Designing a minibinder for a Pseudomonas polymer-forming cytoskeletal protein

An arginine sits in a loop at the edge of this site on a polymer-forming cytoskeletal protein from Pseudomonas. Beyond it lie strands rich in small side chains, then lysines and methionines. Every structure and binding effect here is computed, not measured.

Target sequence: MKKLFAALLALLPLTSHADTTIVTGNSSVTINGKTYHGRNVSVSGNGNVVVDGVRQEGSLVGPITVVVNGDANSISTQSGDVRVQGGAKKVKTMSGDVHVAGNILGDVSTMSGDITAQVIKGGAHSETGDIGKGF

Starting binder, 94 residues: SYYREFDVPNAKDFAEAIVEELEEKGLIKDLDIDDEDGNGAIQVDLKLGDIPFWVDFFFNDDENSLIIMIFAFPANQEEAEEVLEEVIAEVEAQ

In silico complex, binder last:
Amino acid sequence: MKKLFAALLALLPLTSHADTTIVTGNSSVTINGKTYHGRNVSVSGNGNVVVDGVRQEGSLVGPITVVVNGDANSISTQSGDVRVQGGAKKVKTMSGDVHVAGNILGDVSTMSGDITAQVIKGGAHSETGDIGKGF
Amino acid sequence: SYYREFDVPNAKDFAEAIVEELEEKGLIKDLDIDDEDGNGAIQVDLKLGDIPFWVDFFFNDDENSLIIMIFAFPANQEEAEEVLEEVIAEVEAQ
């Protein structure tokens, strides 16, 4: 039974999943409607969520949307979108969009995703993405 | 995206060994460490020629856990993975 179930999961089109978001901090994180509590929360390209090294049950399907319910330390995203309800220290994205309701205290970097915040106090680097509001 | 889990004691030390090898190969542009008693992350900005990418190392020593994630443009993902896998293998052989 478990072998057949695992073979069936391997046939799902993994290329349809948005890759990856990580949040570090002490705020809870809501991912596609489910809330997680921990310091380090990650979502893999296969939709697996890990909290402080502990794999969570289930697998997310479809685009990843992350909400940090407070402040974040560091945000890295490949293509998933992230909304932070407080501030952040560091933000990096390849193509996911990141909206920080408060200030970003350190550096931000994007390749093509958009980053917005009230004030960015560190350096800002963008290849083609927009970094706006308060800078 | 690249995603790999390790069940290892001293996960932070293992991550640091990988970072030290990357540094010795001249591949690191910048790094940032956020560590709270062995539960934290190392974020490393890398460049291989003109291919930029970054790697996050998430460790929790209490859980014997290291997670490694590569963030790269899709066209560069395979090459970034090959470089990192080679370094991991070198560290594991030590």

That arginine is the target's R39, and the binder faces the site with five strands and their loops. Each candidate carries substitutions in the parent, the best binder so far, which changes only when a candidate beats it.

Would N39E, in strand 3, make the binder better? Probably not; it looks far worse. The binder's asparagine hydrogen-bonds to the target's N40 and, through the backbone, to R39. With glutamate there is no dependable pose, so no new contacts explain the loss.

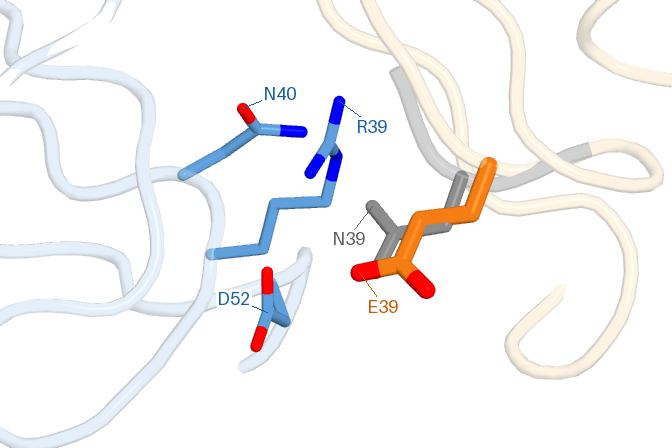
N39E near target R39, N40 and D52, with the old side chain gray, the new one orange and target residues blue. Each close-up shows one of several predicted models, with close polar atoms joined by dashes; only those that persist from model to model count as bonds in the text.

Is a candidate with E36K, D56Y and F71R better, worse or equivalent? Far worse, by prediction, with no reliable placement. The original residues form a salt bridge with target R39, hydrogen-bond to S76 and lie against S76 to Q78, respectively. Lysine may repel R39, but the three effects cannot be separated.

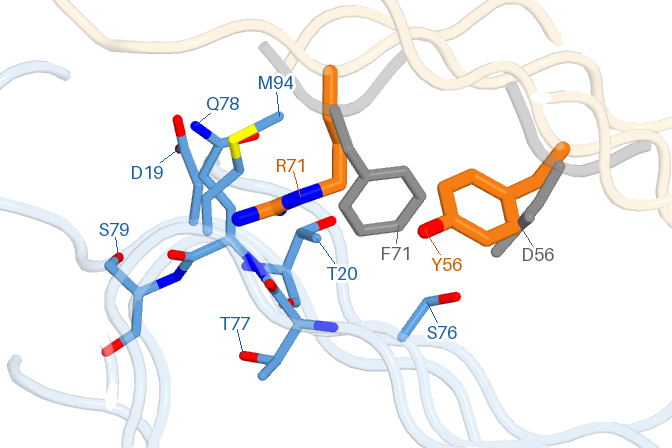
F71R and D56Y with target T20, S76, T77, Q78 and M94.

Should we worry that S1D, N39R and D61E might harm binding? Yes, it is predicted to worsen. The binder's first residue loses its hydrogen bond to target D19, and loop position 61 makes no lasting contact either way. The new arginine exchanges the contacts with target R39 and N40 for a salt bridge to D52, yet the set still loses.

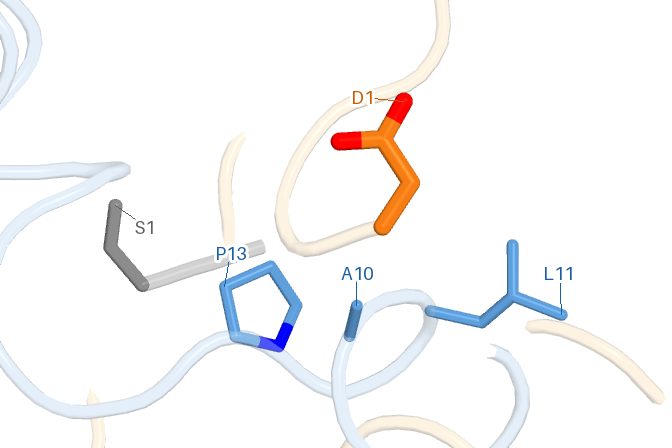
S1D with target A10, L11 and P13.

Would E36W, in strand 2, improve the binder? Probably not; it looks worse, and its pose is uncertain. Tryptophan cannot replace glutamate's salt bridge to target R39, which suggests that the charge pairing matters.

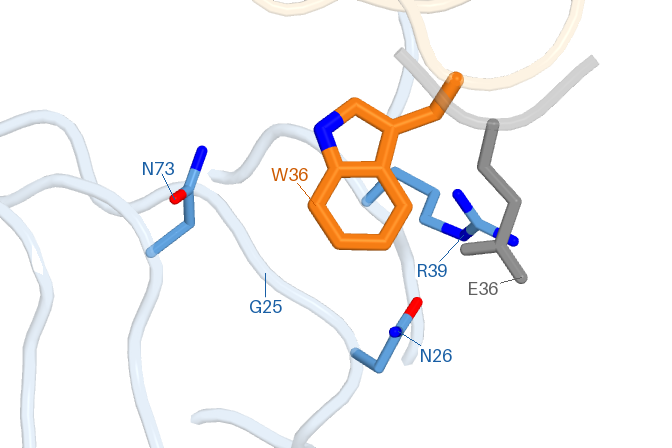
E36W with target N26, R39 and N73.

How do S1D, E36D and W54F compare with the parent? They give a worse predicted binder. Position 1 moves from target D19 to H17 and A18, and the shorter acid at 36 touches R39 without a salt bridge. Phenylalanine in strand 4 still covers target K92, T93 and M94 but lacks tryptophan's hydrogen bond to S76. Any of these could contribute.

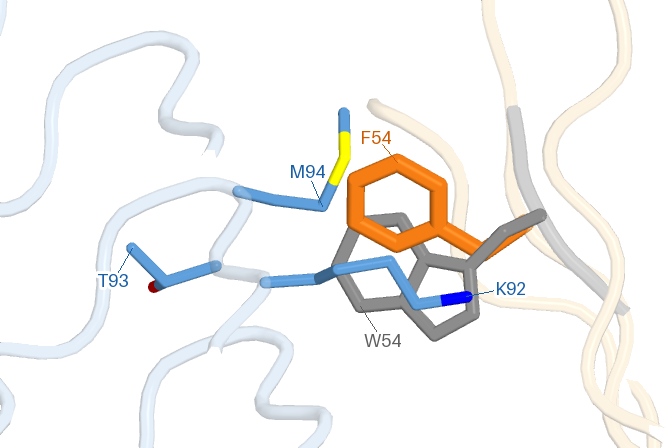
W54F with target K92, T93 and M94.

Might D45N and F59Q damage binding? Yes, the prediction is far worse, with no settled pose. Asparagine removes the charge that pairs strand 3 with target K92. The binder's F59 only grazes target N40, so replacing it may matter more to the binder's own fold.

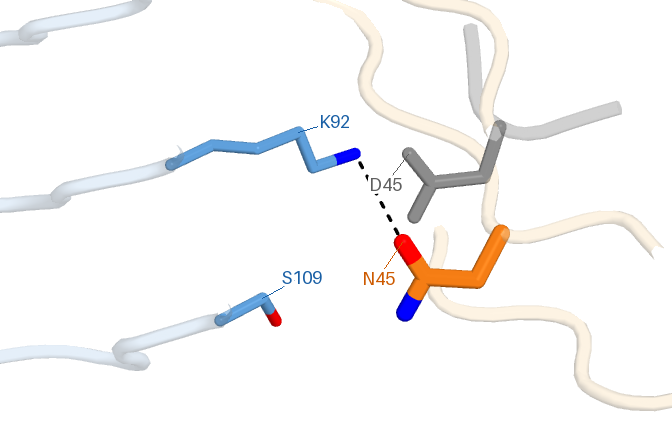
D45N with target K92 and S109.

Would G40E and N60S help? Probably not; the candidate looks far worse and cannot be placed with confidence. The binder's G40 makes a backbone hydrogen bond to target N40, and its N60 bonds to the backbone of target D52. Glutamate may crowd the first contact, and serine may be too short for the second.

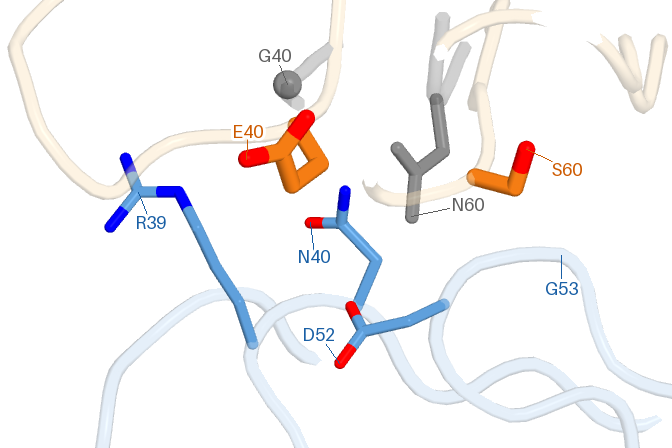
N60S and G40E with target R39, N40, D52 and G53.

Is A72I, in the loop after strand 5, better, worse or equivalent? Better, by prediction, and it becomes the parent. The backbone hydrogen bond to target Q78 remains, and binder S1 now touches Q78 too. Isoleucine gains no contact itself, so the reason is unclear; it may stiffen the loop.

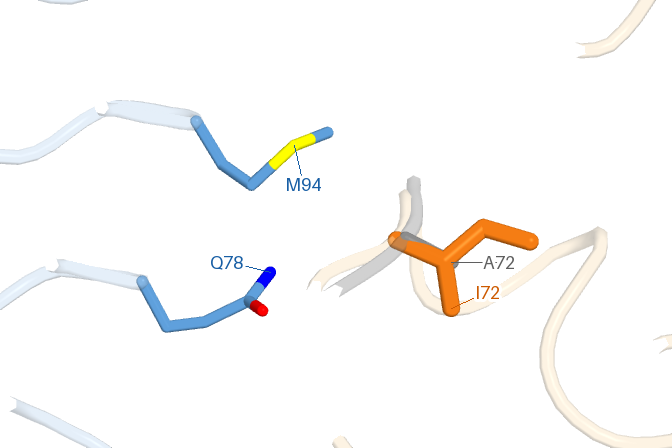
A72I with target Q78 and M94.

Are D56H and F71L cause for concern? No, they should enhance predicted binding, and both pass into the parent. Histidine in strand 4 trades a hydrogen bond to target S76 for packing against I22. Leucine in strand 5 keeps target S76 to Q78 and adds T20 and M94. The binder shifts, bringing its S1 to target G45 and its Y3 to N48. A closer nonpolar fit is plausible, though neither substitution can be credited alone.

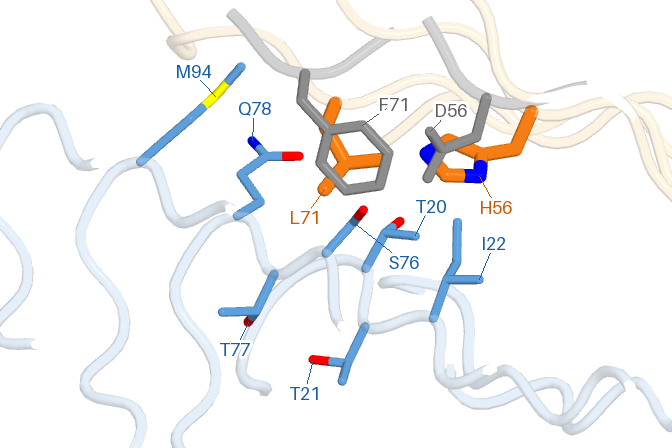
F71L and D56H with target T20, I22, S76, Q78 and M94.

Would Y3L, D45Q and H56L strengthen binding? Probably not; it looks far worse, with no trustworthy pose. The candidate gives up a strand 1 ring spanning target S44, N48, V50 and R55, the salt bridge to K92, and histidine's fit against I22. Their shares of the loss are unknown.

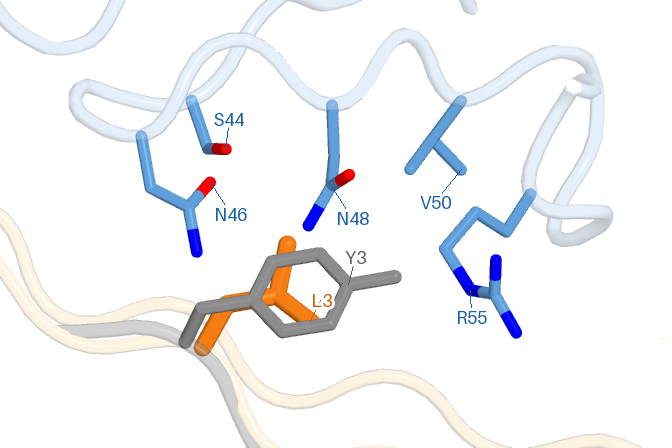
Y3L with target S44, N48, V50 and R55.

How does N39E fare in the current parent? It is predicted to bind worse. The backbone hydrogen bond to target R39 disappears, and the glutamate lies against target D52, where like charges probably carry a cost. Binder S1 also loses its hydrogen bond to target G45.

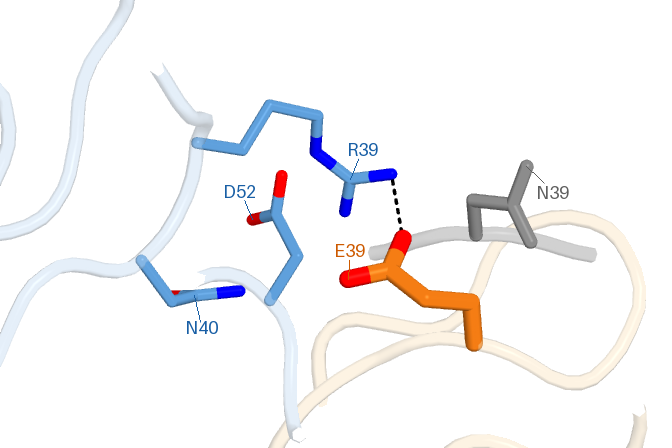
N39E with target R39, N40 and D52.

Should we worry about combining N39E, Q43E and E63Y? No, binding is predicted to improve, and all three enter the parent. Binder E43, in strand 3, replaces a hydrogen bond to target S74 with salt bridges to K90 and K92. Binder E39 remains near target D52 but now pairs with R39, while the loop tyrosine rests on target V54 as glutamate did. Since N39E alone loses, the gain apparently needs one or both companions; matching the lysines' charge is a plausible reason.

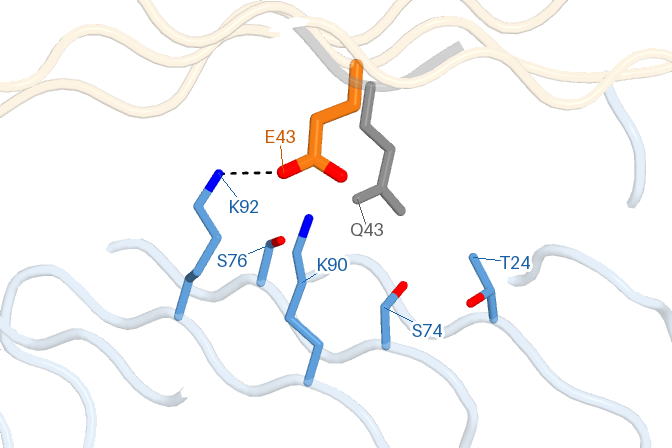
Q43E with target S74, S76, K90 and K92.

Would H56F, S65A and P74T make a better binder? Probably not; it looks worse. Phenylalanine keeps target I22 and adds S76, but alanine in strand 5 cannot make serine's hydrogen bond to the backbone of target G53. Position 74, in a helix, only brushes target Q78 either way. The lost bond is one possible cause.

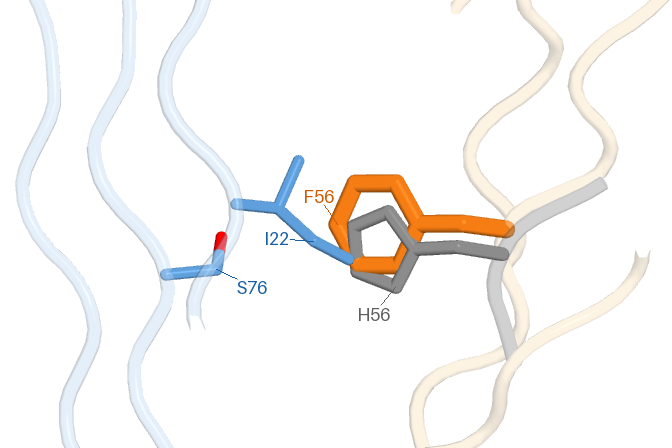
H56F with target I22 and S76.

Are S1A, E5A and P52G together better, worse or equivalent? Far worse, by prediction, and no clear pose emerges. They remove the serine that hydrogen-bonds to target G45 and N46, the strand 1 salt bridge to R55, and the strand 4 ring against M94 and M111. Smaller side chains presumably leave too little to grip with.

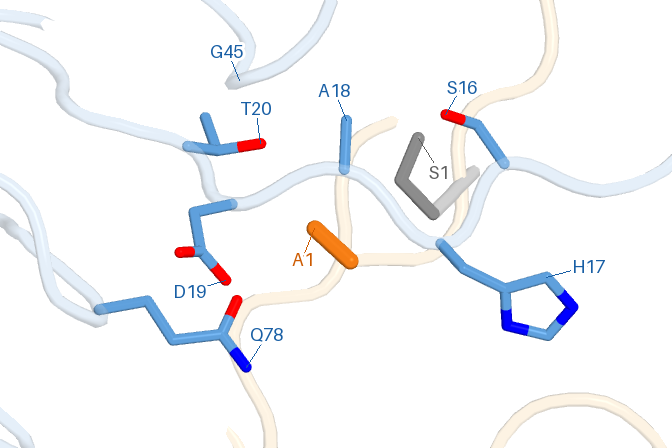
S1A with target D19, T20, G45 and Q78.

Could D45F and H56F hurt binding? Yes, it is predicted to worsen. Phenylalanine at 56 again touches target I22 and S76, but the one at 45 loses the salt bridge to K92 and finds no stable partner. Binder P52 and W54 also lose target M94 and T93, respectively. The missing charge may be responsible, though H56F is never tested alone.

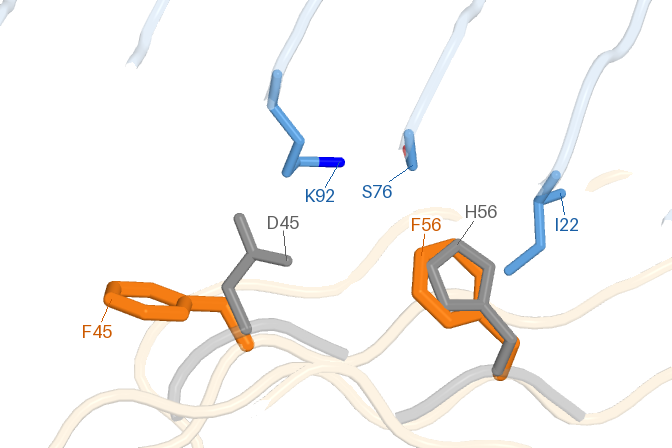
H56F and D45F with target I22, S76 and K92.

Would E5P and E36I be an improvement? Probably not; the candidate looks far worse. The salt bridges from these positions to target R55 and R39 vanish, with isoleucine touching S74 instead. The binder shifts, and its S1 leaves target G45. Proline may also distort strand 1.

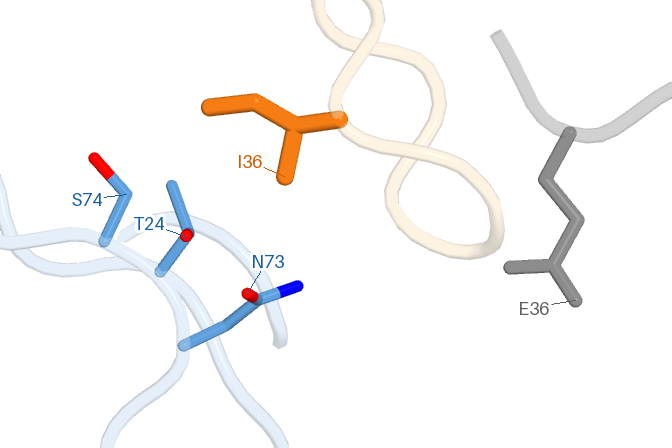
E36I with target T24, N73 and S74.

How do I70M and L71D, both in strand 5, compare with the parent? They give a far worse predicted binder. Position 70 scarcely meets the target in either form. Aspartate at 71 hydrogen-bonds to target T20 but loses leucine's packing on S76, T77 and M94, suggesting that a charge suits this spot poorly.

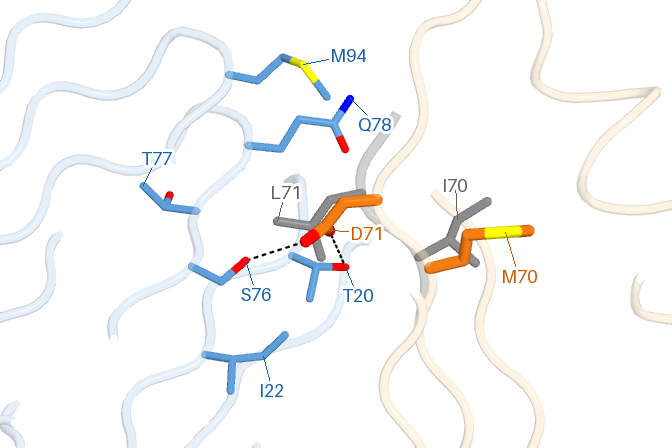
L71D and I70M with target T20, S76, T77, Q78 and M94.

The best design overall carries N39E, Q43E, D56H, E63Y, F71L and A72I. It is predicted to bind far better than the starting binder, with a confidently modelled interface.

Final sequence: SYYREFDVPNAKDFAEAIVEELEEKGLIKDLDIDDEDGEGAIEVDLKLGDIPFWVHFFFNDDYNSLIIMILIFPANQEEAEEVLEEVIAEVEAQ

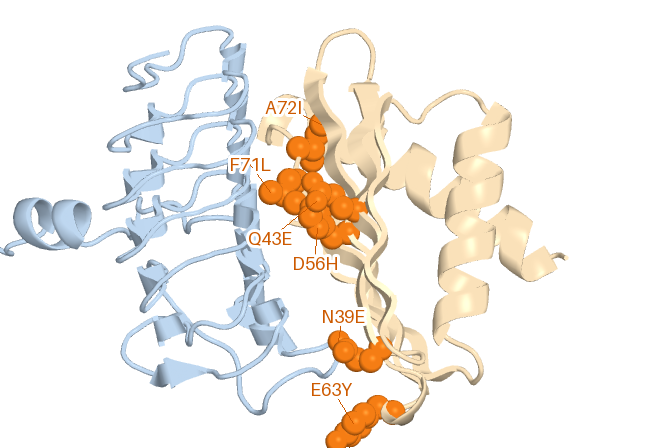
The final complex, with the target pale blue, the binder pale orange and side chains that differ from the start as orange spheres.

For this target, the predictions favor acids facing the basic residues: binder E5 for target R55, D34 and E36 for R39, E43 for K90 and K92, and D45 for K92. Binder E39, close to target D52, is favored only alongside E43 and Y63.

They also favor uncharged packing across the face. Binder P52, W54 and F73 cover the region of target M94, L71 reaches from T20 to M94, and H56 and F58 meet I22. Binder Y3, I67 and M69 gather around target V50, and isoleucine is preferred to alanine at 72. Small polar residues at binder positions 1, 60 and 65 supply hydrogen bonds to the target's backbone.

The predictions argue against removing the acid at binder position 5, 36 or 45, placing a charge at 71, or trimming away the hydrogen-bonding side chains. Most of these cautions come from combined substitutions, so they are less certain for any single position.